# Fitting a minibinder to a PRC-barrel domain

A loop with two adjacent leucines, surrounded by charged side chains, poses a mixed chemical problem. A binder has to cover the greasy surface while offering partners to the charges and backbone groups nearby, which would otherwise be content in water. Such a site lies on our target, a PRC-barrel domain-containing protein from Ilumatobacter, and we approach it with a helical minibinder of 93 residues.

Target sequence: MSEHLPHSTSYRGHDVVDPTHRLIGTISDVVFDDHGDPQWAVVDLGLLRSSHYLPVASGYMTESGEFVVPFDKKVVKSAPKVERNHVVDATVSRELERHYELT

Starting binder: SSKLRKRRRKLRKEFEKILKLFGIEDKDELKKLAAEVFKENLSKFSPKEKELIVSWLLDEDGEEEVDEEFELRLQIKIMRLIMRYLMERRRRQ

Predicted starting complex, target first:
């Protein structure tokens, strides 16, 4: 099995689950840092709900294709909502880092 | 269950392909369309279904965990109404 560099296609369509494997949502897009590495996942929480960001570095992909994160659904639902253009500027990045306790 | 999650994922992908054919490619557009369709079809939803749809559209948490199968059936129901609305709108144009 070949190893893939992390690209948006490696994440898109995969379910996001909490540590007990309860469904949180599905990855619909990835936001990359200045080095081209995935930084934020855009997670769709449901058909008619807004999407939210979560940090790619906090999770891992299982063999079955689930992306496991150390957050429950409530934490993700309260994160900054994804705006139409999926841009993460310095303000949004700071909010996300504080929300997920990354720094 | 994993079978239910796979079915939801497949249905979602097919629905998004259809939406793209009608020029609907972002979530805000979908939510506005869904709100219109919901308002025009209120009599087709139970009180529990209405509460859940409103919570989705307003990005609010419900107080209770929702059964996954019930949620999927409601998603399918609103998807069908949205598709009917789009087909009727295209026919009149």
């Amino acid at each position: 099995m070949s190893e893939h560099l992390p690209h948006s296609t490696s994440y898109r369509g995969h379910d996001v689950v909490d540590p007990t494997h309860r469904l949180i949502g599905t990855i619909s897009d990835v936001v990359f840092d200045d080095h081209g590495d995935p930084q934020w996942a855009v997670v769709d929480l449901g058909l008619l709900r807004s999407s939210h960001y979560l940090p790619v570095a906090s999770g891992y992909m299982t063999e079955s294709g689930e992306f496991v994160v150390p957050f429950d659904k409530k934490v993700v639902k309260s994160a900054p909502k994804v705006e139409r253009n999926h841009v993460v500027d310095a303000t949004v990045s700071r909010e996300l880092e504080r929300h997920y306790e990354l720094t | 269950s994993s079978k239910l999650r796979k079915r939801r994922r497949k249905l979602r992908k097919e629905f998004e392909k259809i939406l793209k054919l009608f020029g609907i490619e972002d979530k805000d557009e979908l939510k506005k369309l869904a709100a219109e369709v919901f308002k025009e079809n209120l009599s087709k939803f139970s009180p529990k279904e209405k509460e859940l749809i409103v919570s989705w559209l307003l990005d609010e948490d419900g107080e209770e965990e929702v059964d996954e199968e019930f949620e999927l059936r409601l998603q399918i129901k609103i998807m069908r109404l949205i598709m009917r609305y789009l087909m009727e709108r295209r026919r009149r144009q």

All structures and binding outcomes here are computational estimates, and none has been measured. Each variant is built on the running best, initially the starting binder, and compared with it. Residues belong to the binder unless identified as the target's.

## Variant 1

Introducing R8P, K27E and E60Q is predicted to lower binding sharply. No reliable complex emerges, so only the old contacts offer clues. K27, in helix 2, forms a salt bridge with target D44 and hydrogen bonds to the backbone of target G46, L47 and R49. Glutamate would probably be repelled there, although a proline disrupting helix 1 could also contribute.

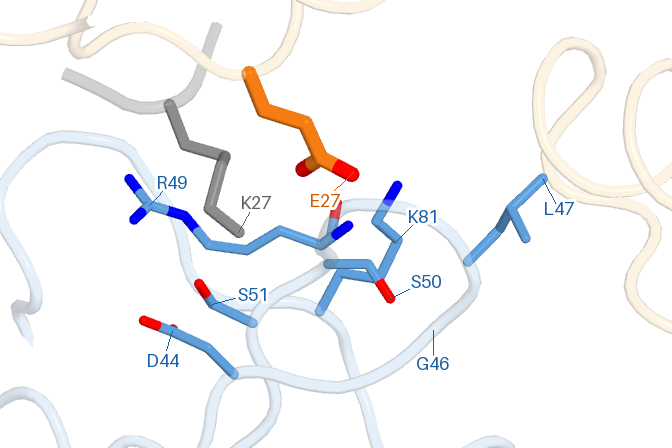
K27E beside target D44, G46, L47 and R49, with the old side chain gray, the new one orange and target residues blue. These views use one predicted model apiece and draw its polar contacts as dashes; only those that persist from model to model count as bonds in the text.

## Variant 2

For K27R, L30W and Q75V, the prediction is greatly reduced binding. Arginine keeps the salt bridge to target D44 but loses the backbone bond to target L47. Tryptophan contacts target L47 where leucine met target L48, while V75 stays against target L47. Elsewhere, R12 loses its salt bridge. The bulkier pair may fit the loop poorly even with charge preserved.

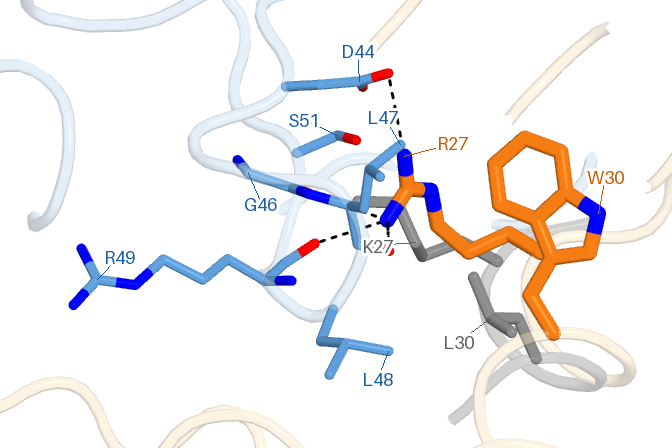
K27R and L30W with target D44, L47, L48 and R49.

## Variant 3

Together, R9F, E60P and M79L give a lower predicted affinity. In helix 1, position 9 trades a salt bridge with target D15 for contact with target G13 and H14. P60 rests against target R49 and bonds backbone to backbone with target S50, and L79 still touches target L47. The binder shifts, and its new contacts apparently fail to repay those lost.

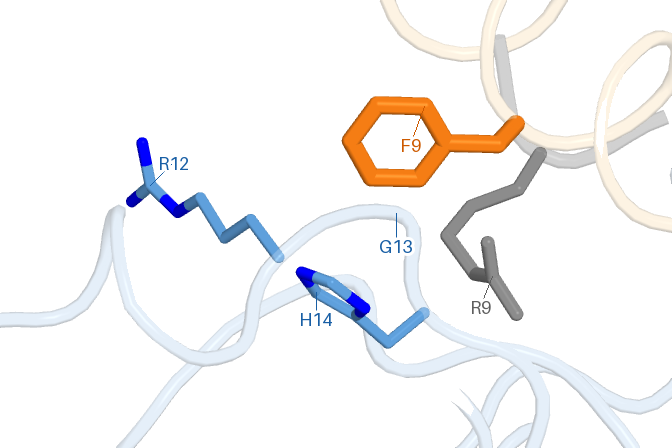
R9F near target G13 and H14, with the old binder laid onto the new pose.

## Variant 4

Computationally, the binder carrying A34I, S55F and L57M binds far less favorably than the running best. I34 keeps contact with target L48, but in helix 3, M57 lets go of that leucine and F55 finds no lasting partner. L30 also loses target L48. The extra bulk may disturb the pocket around it.

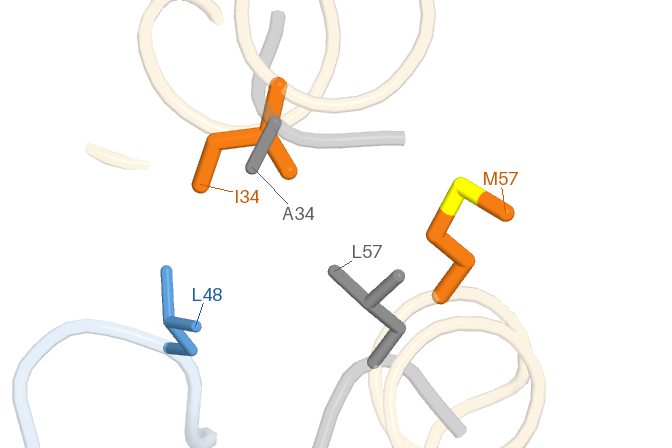
A34I and L57M around target L48.

## Variant 5

Introducing R12A, K27Q and D28E is expected to lower binding. Both salt bridges to target D44 disappear, and Q27 bonds to the target backbone only at R49. E28, though still acidic, loses the pairing with target R84. Reduced charge complementarity is a plausible cause.

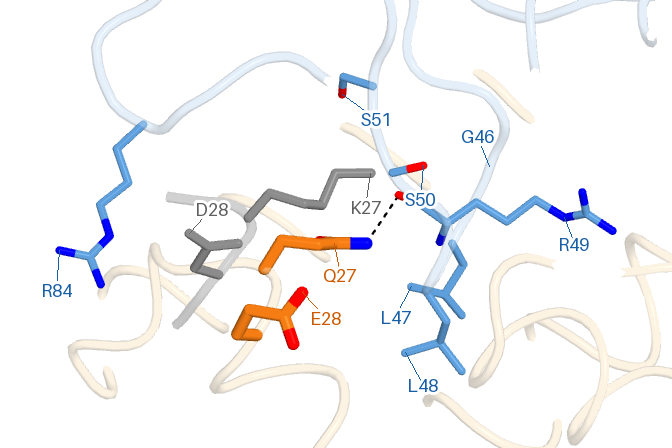
K27Q and D28E with target G46, L47, R49 and R84.

## Variant 6

With R12M, K31E and D59N, the prediction is reduced binding. Methionine preserves contact with target L47 but cannot form a salt bridge with target D44. E31 gives up the lysine's contacts with target L48 and S50, while neutral N59 touches target K81 without pairing charges or bonding to target S50. Any of these losses could matter.

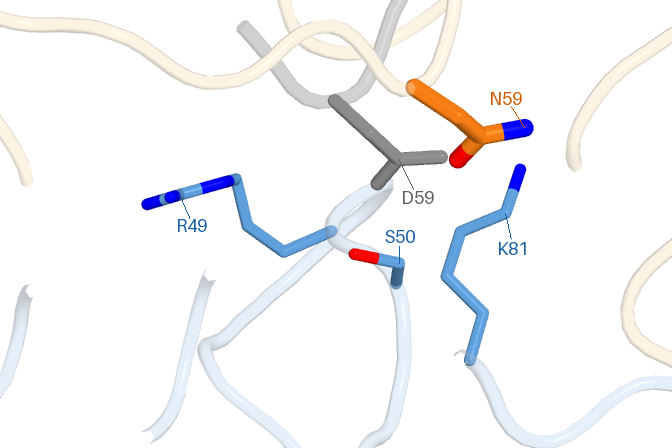
D59N beside target R49, S50 and K81.

## Variant 7

Placed in the binder, S55K, L57I and D59G compromise the computed affinity. K55 makes no stable contact, and I57 loses target L48, perhaps because isoleucine branches closer to the backbone. In the following loop, G59 offers only a backbone hydrogen bond to target K81, replacing the aspartate's salt bridge and its bonds to target S50.

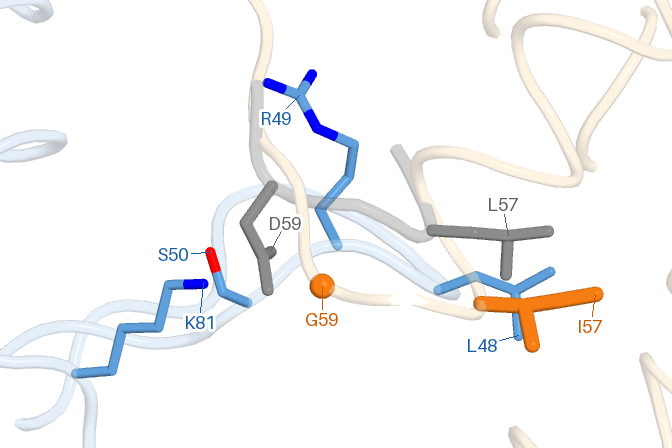
D59G and L57I with target L48, S50 and K81.

## Variant 8

In the model, the binder with R9M, F15I and W56I binds less favorably than the running best. M9 lies against target T26 and drops the salt bridge to target D15, which R8 picks up. I15 still meets target L47, and I56 still meets target L48 and R49, but they may cover these residues less fully than the aromatic rings do.

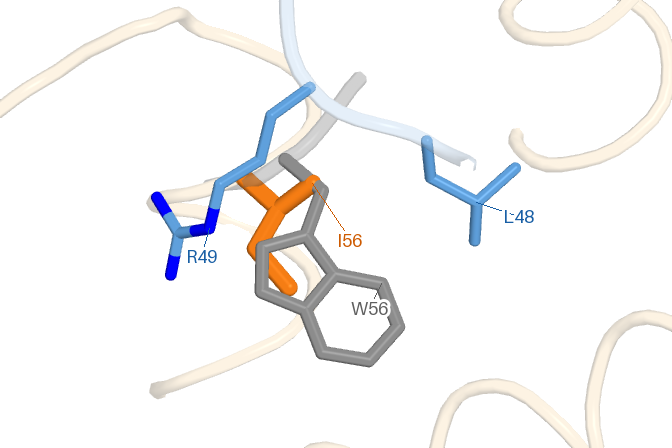
W56I beside target L48 and R49.

## Variant 9

Introducing K27Y, L57F and E65N is predicted to weaken binding greatly. Tyrosine leans on target R49, S50 and K81 but makes none of the lysine's polar bonds. F57 loses target L48, and N65 loses the salt bridge to target R22. The binder moves, and F15, L30 and K31 come away from the target's leucines, suggesting broad damage to the interface.

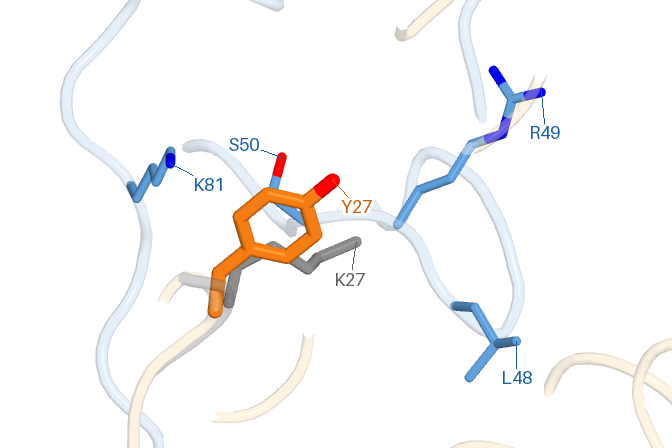
K27Y near target R49, S50 and K81, with the old binder laid onto the new pose.

## Variant 10

For R9S, D28Q and E60K, the calculation points to reduced binding. Salt bridges to target D15 and R84 are lost, as is the bond from the backbone of position 60 to target R49. K60 also brings positive charge toward a basic part of the target, which may add to the cost.

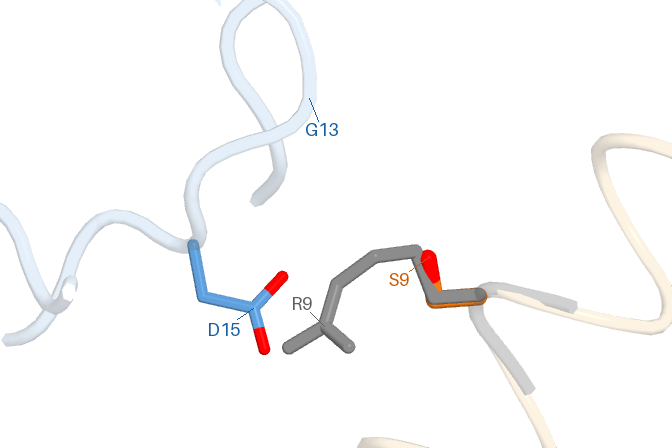
R9S with target G13 and D15.

## Variant 11

Combined, K31G, E60Q and Q75K give a much poorer predicted affinity. G31 only grazes target L48 and loses the hydrogen bond to target S50, while Q60 keeps its backbone bond to target R49. K75 remains against target L47. Glycine may loosen helix 2, and a positive charge beside the target's leucine may be costly to shield from water.

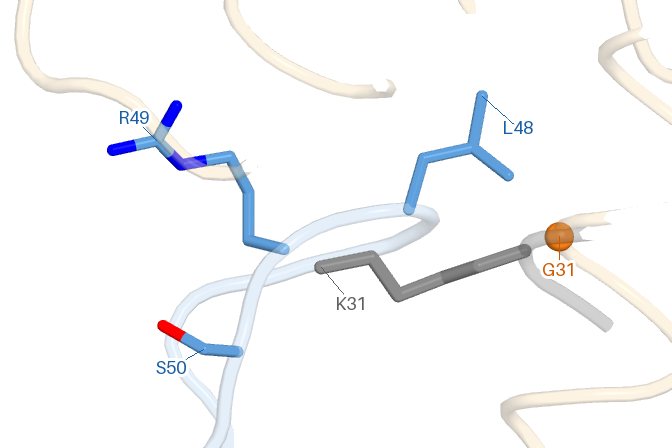
K31G beside target L48, R49 and S50.

## Variant 12

Computationally, the binder carrying E71Q, Q75D and I78L binds more favorably than the running best. All three lie in helix 4. Q71 hydrogen bonds to target R49, where glutamate had no steady partner. D75 keeps contact with target L47, adds a bond to its backbone and touches target G46. L78 reaches both target L47 and L48, whereas isoleucine met only the latter.

A short carboxylate is well suited to accepting a backbone hydrogen bond, and the helix seems to match both the polar and greasy parts of the loop more closely. L57 and D59 lose some contacts, and no single mutation can be credited with the gain. All three are carried forward.

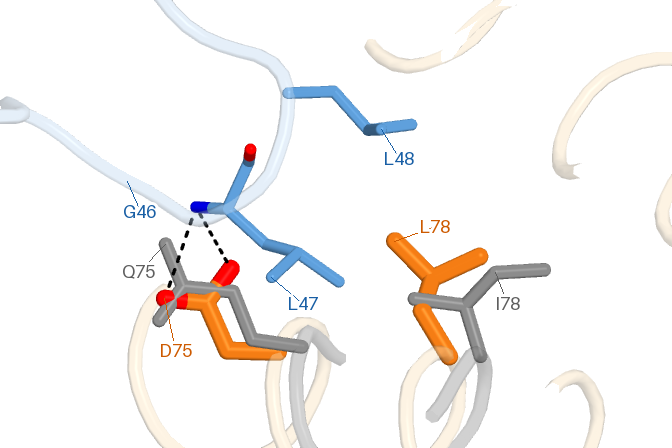
I78L and Q75D with target G46, L47 and L48, the old binder laid onto the new pose.

## Variant 13

Introducing R5K, R12K and E65D is expected to lower binding severely. R5 bonds to the backbone of target H21, lies against target L23 and pairs with target E66; lysine does none of this. K12 keeps the salt bridge to target D44 and even adds backbone bonds, while position 65 has little contact to lose. Suspicion therefore falls on R5K, since lysine cannot reproduce arginine's broad array of hydrogen bond donors.

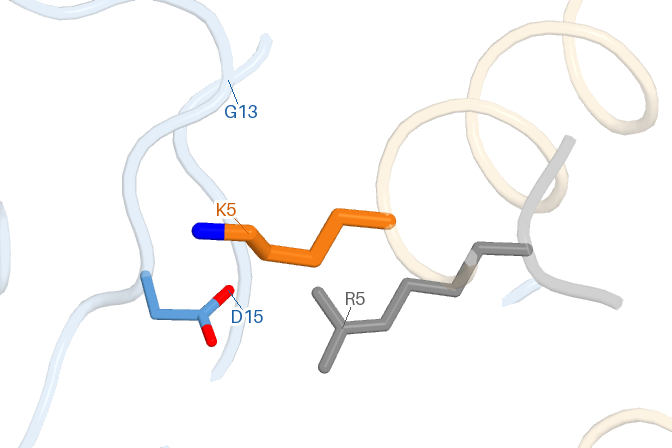
R5K near target G13 and D15, with the old binder laid onto the new pose.

## Variant 14

With R8S, R12N and D75I, the prediction is much weaker binding. In the running best, R8 pairs with target D15 and bonds to target T26, and R12 pairs with target D44. The shorter, neutral replacements lose all of this. I75 contacts target L48, but its side chain cannot bond to the backbone of target L47. Hydrophobic contact seems a poor exchange for these polar links.

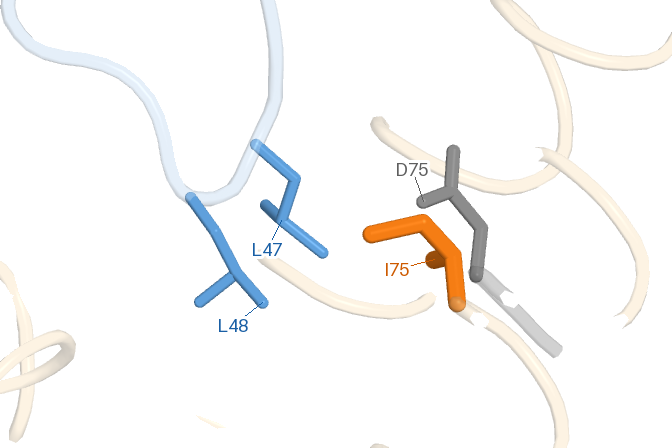
D75I with target L47 and L48, the old binder laid onto the new pose.

## Variant 15

Introduced together, I53L, D61E and E64Q improve the predicted affinity. Positions 53 and 64 only brush target L48 and K77, respectively, both before and after. E61 keeps the salt bridge to target R49 and the bond to the backbone of target S50, but loses the serine's side chain and target K77.

These local changes do not explain the gain. It may be indirect, since K27 now bonds to target S51, D28 pairs with target R84 and L30 reaches target L47. All three mutations join the running best.

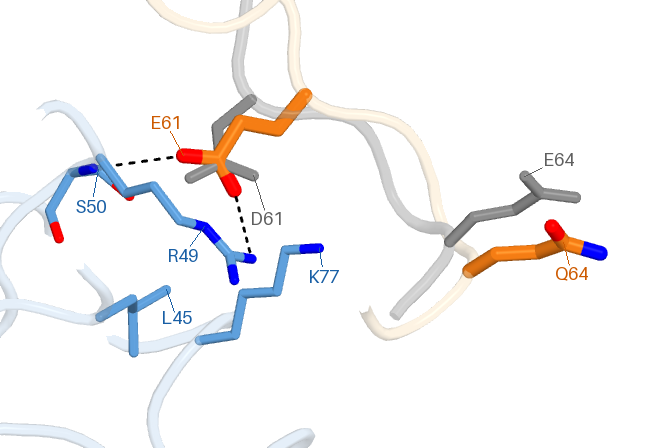
D61E and E64Q with target R49, S50 and K77.

## Variant 16

In the model, the binder bearing R8Q, K27E and V66T binds far less favorably than the running best, and it cannot be placed with confidence. V66 has little contact to lose, but R8 engages target D15 and T26, and K27 bonds to target R49 and S51. As in variant 1, charge reversal at position 27 is a likely culprit, though both variants also remove R8.

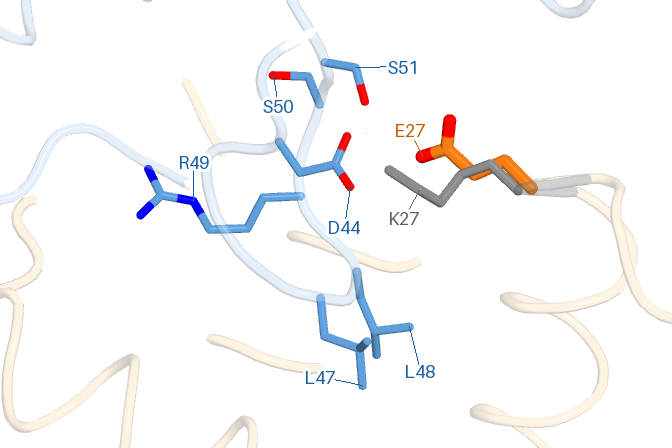
K27E near target D44, R49 and S51, with the variant laid onto the earlier pose.

## Variant 17

Introducing L57F, D59E and L78S is predicted to lower binding. Position 57 stays at the fringe of target L48, and E59 preserves the salt bridge to target K81. The clearest change is that small, polar S78 scarcely reaches target L47 and L48. L30 and W56 also lose leucine contacts, so thinner hydrophobic cover is the likeliest explanation.

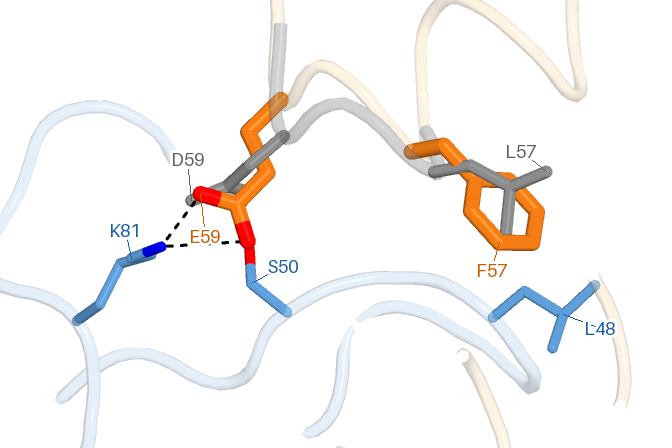
D59E and L57F with target L48, S50 and K81, the old binder laid onto the new pose.

## Variant 18

For E29A, D59G and E61D, the prediction is essentially unchanged binding. Position 29 has no stable target contact in either form. G59 gives up the salt bridge to target K81, while D61 keeps target R49 and adds a hydrogen bond to target S50. These changes may offset one another, or each may matter little. The mutations are not kept.

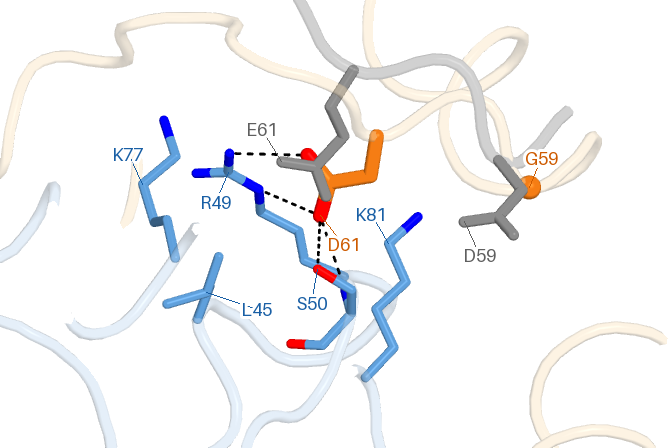
E61D and D59G with target R49, S50 and K81.

## Variant 19

Together, R5Y, A34V and M79F severely compromise the computed affinity. There is no trustworthy pose from which to read new contacts. Tyrosine cannot replace the salt bridge from R5 to target E66, and larger residues at positions 34 and 79 might crowd target L48 and L47, respectively. The running best stands.

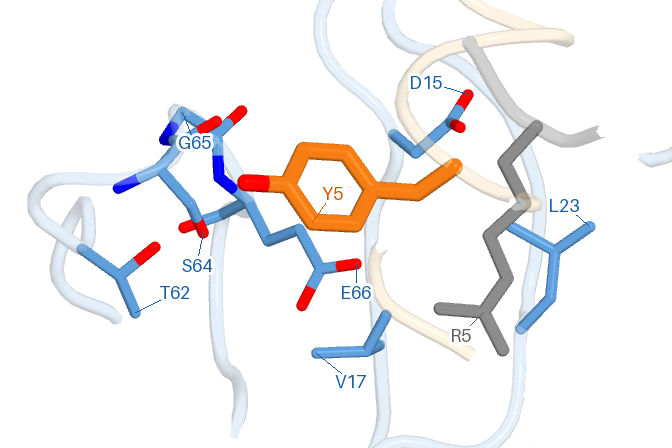
R5Y near target D15, L23 and E66, with the variant laid onto the earlier pose.

## The final design

The overall best is variant 15, which carries I53L, D61E, E64Q, E71Q, Q75D and I78L. It is predicted to bind far better than the starting binder, and its interface is modelled with confidence.

Final sequence: SSKLRKRRRKLRKEFEKILKLFGIEDKDELKKLAAEVFKENLSKFSPKEKELLVSWLLDEEGEQEVDEEFQLRLDIKLMRLIMRYLMERRRRQ

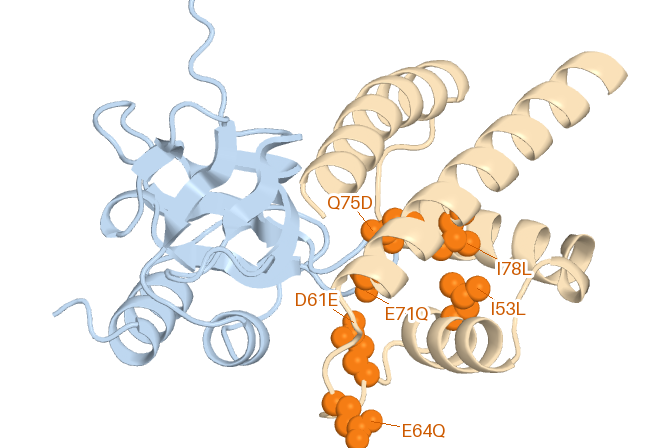
The final complex, with the target pale blue, the binder pale orange and side chains that differ from the start as orange spheres.

## What this target wants from a binder

The predictions favor a close hydrophobic enclosure around target L47 and L48, supplied by F15, L30, A34, W56, L78, M79 and K31. Beside it, they favor polar groups that engage the same loop: lysine at 27 and aspartate at 75 for the backbone, and glutamine at 71 and an acid at 61 for target R49.

Farther out, the favored designs match charges. R5, R8 and R12 pair with target E66, D15 and D44, respectively, while D28, D59 and E65 pair with target R84, K81 and K73. The bridge from D59 appears dispensable in at least one combination.

Because the mutations come in groups, lessons about single positions remain inferences. With that caution, the predictions argue against an acid or an aromatic ring at 27, against replacing the arginines of helix 1, and against crowding or hollowing out the pocket around the target's leucines. Even a swap that preserves charge deserves a check of the hydrogen bonds it might lose.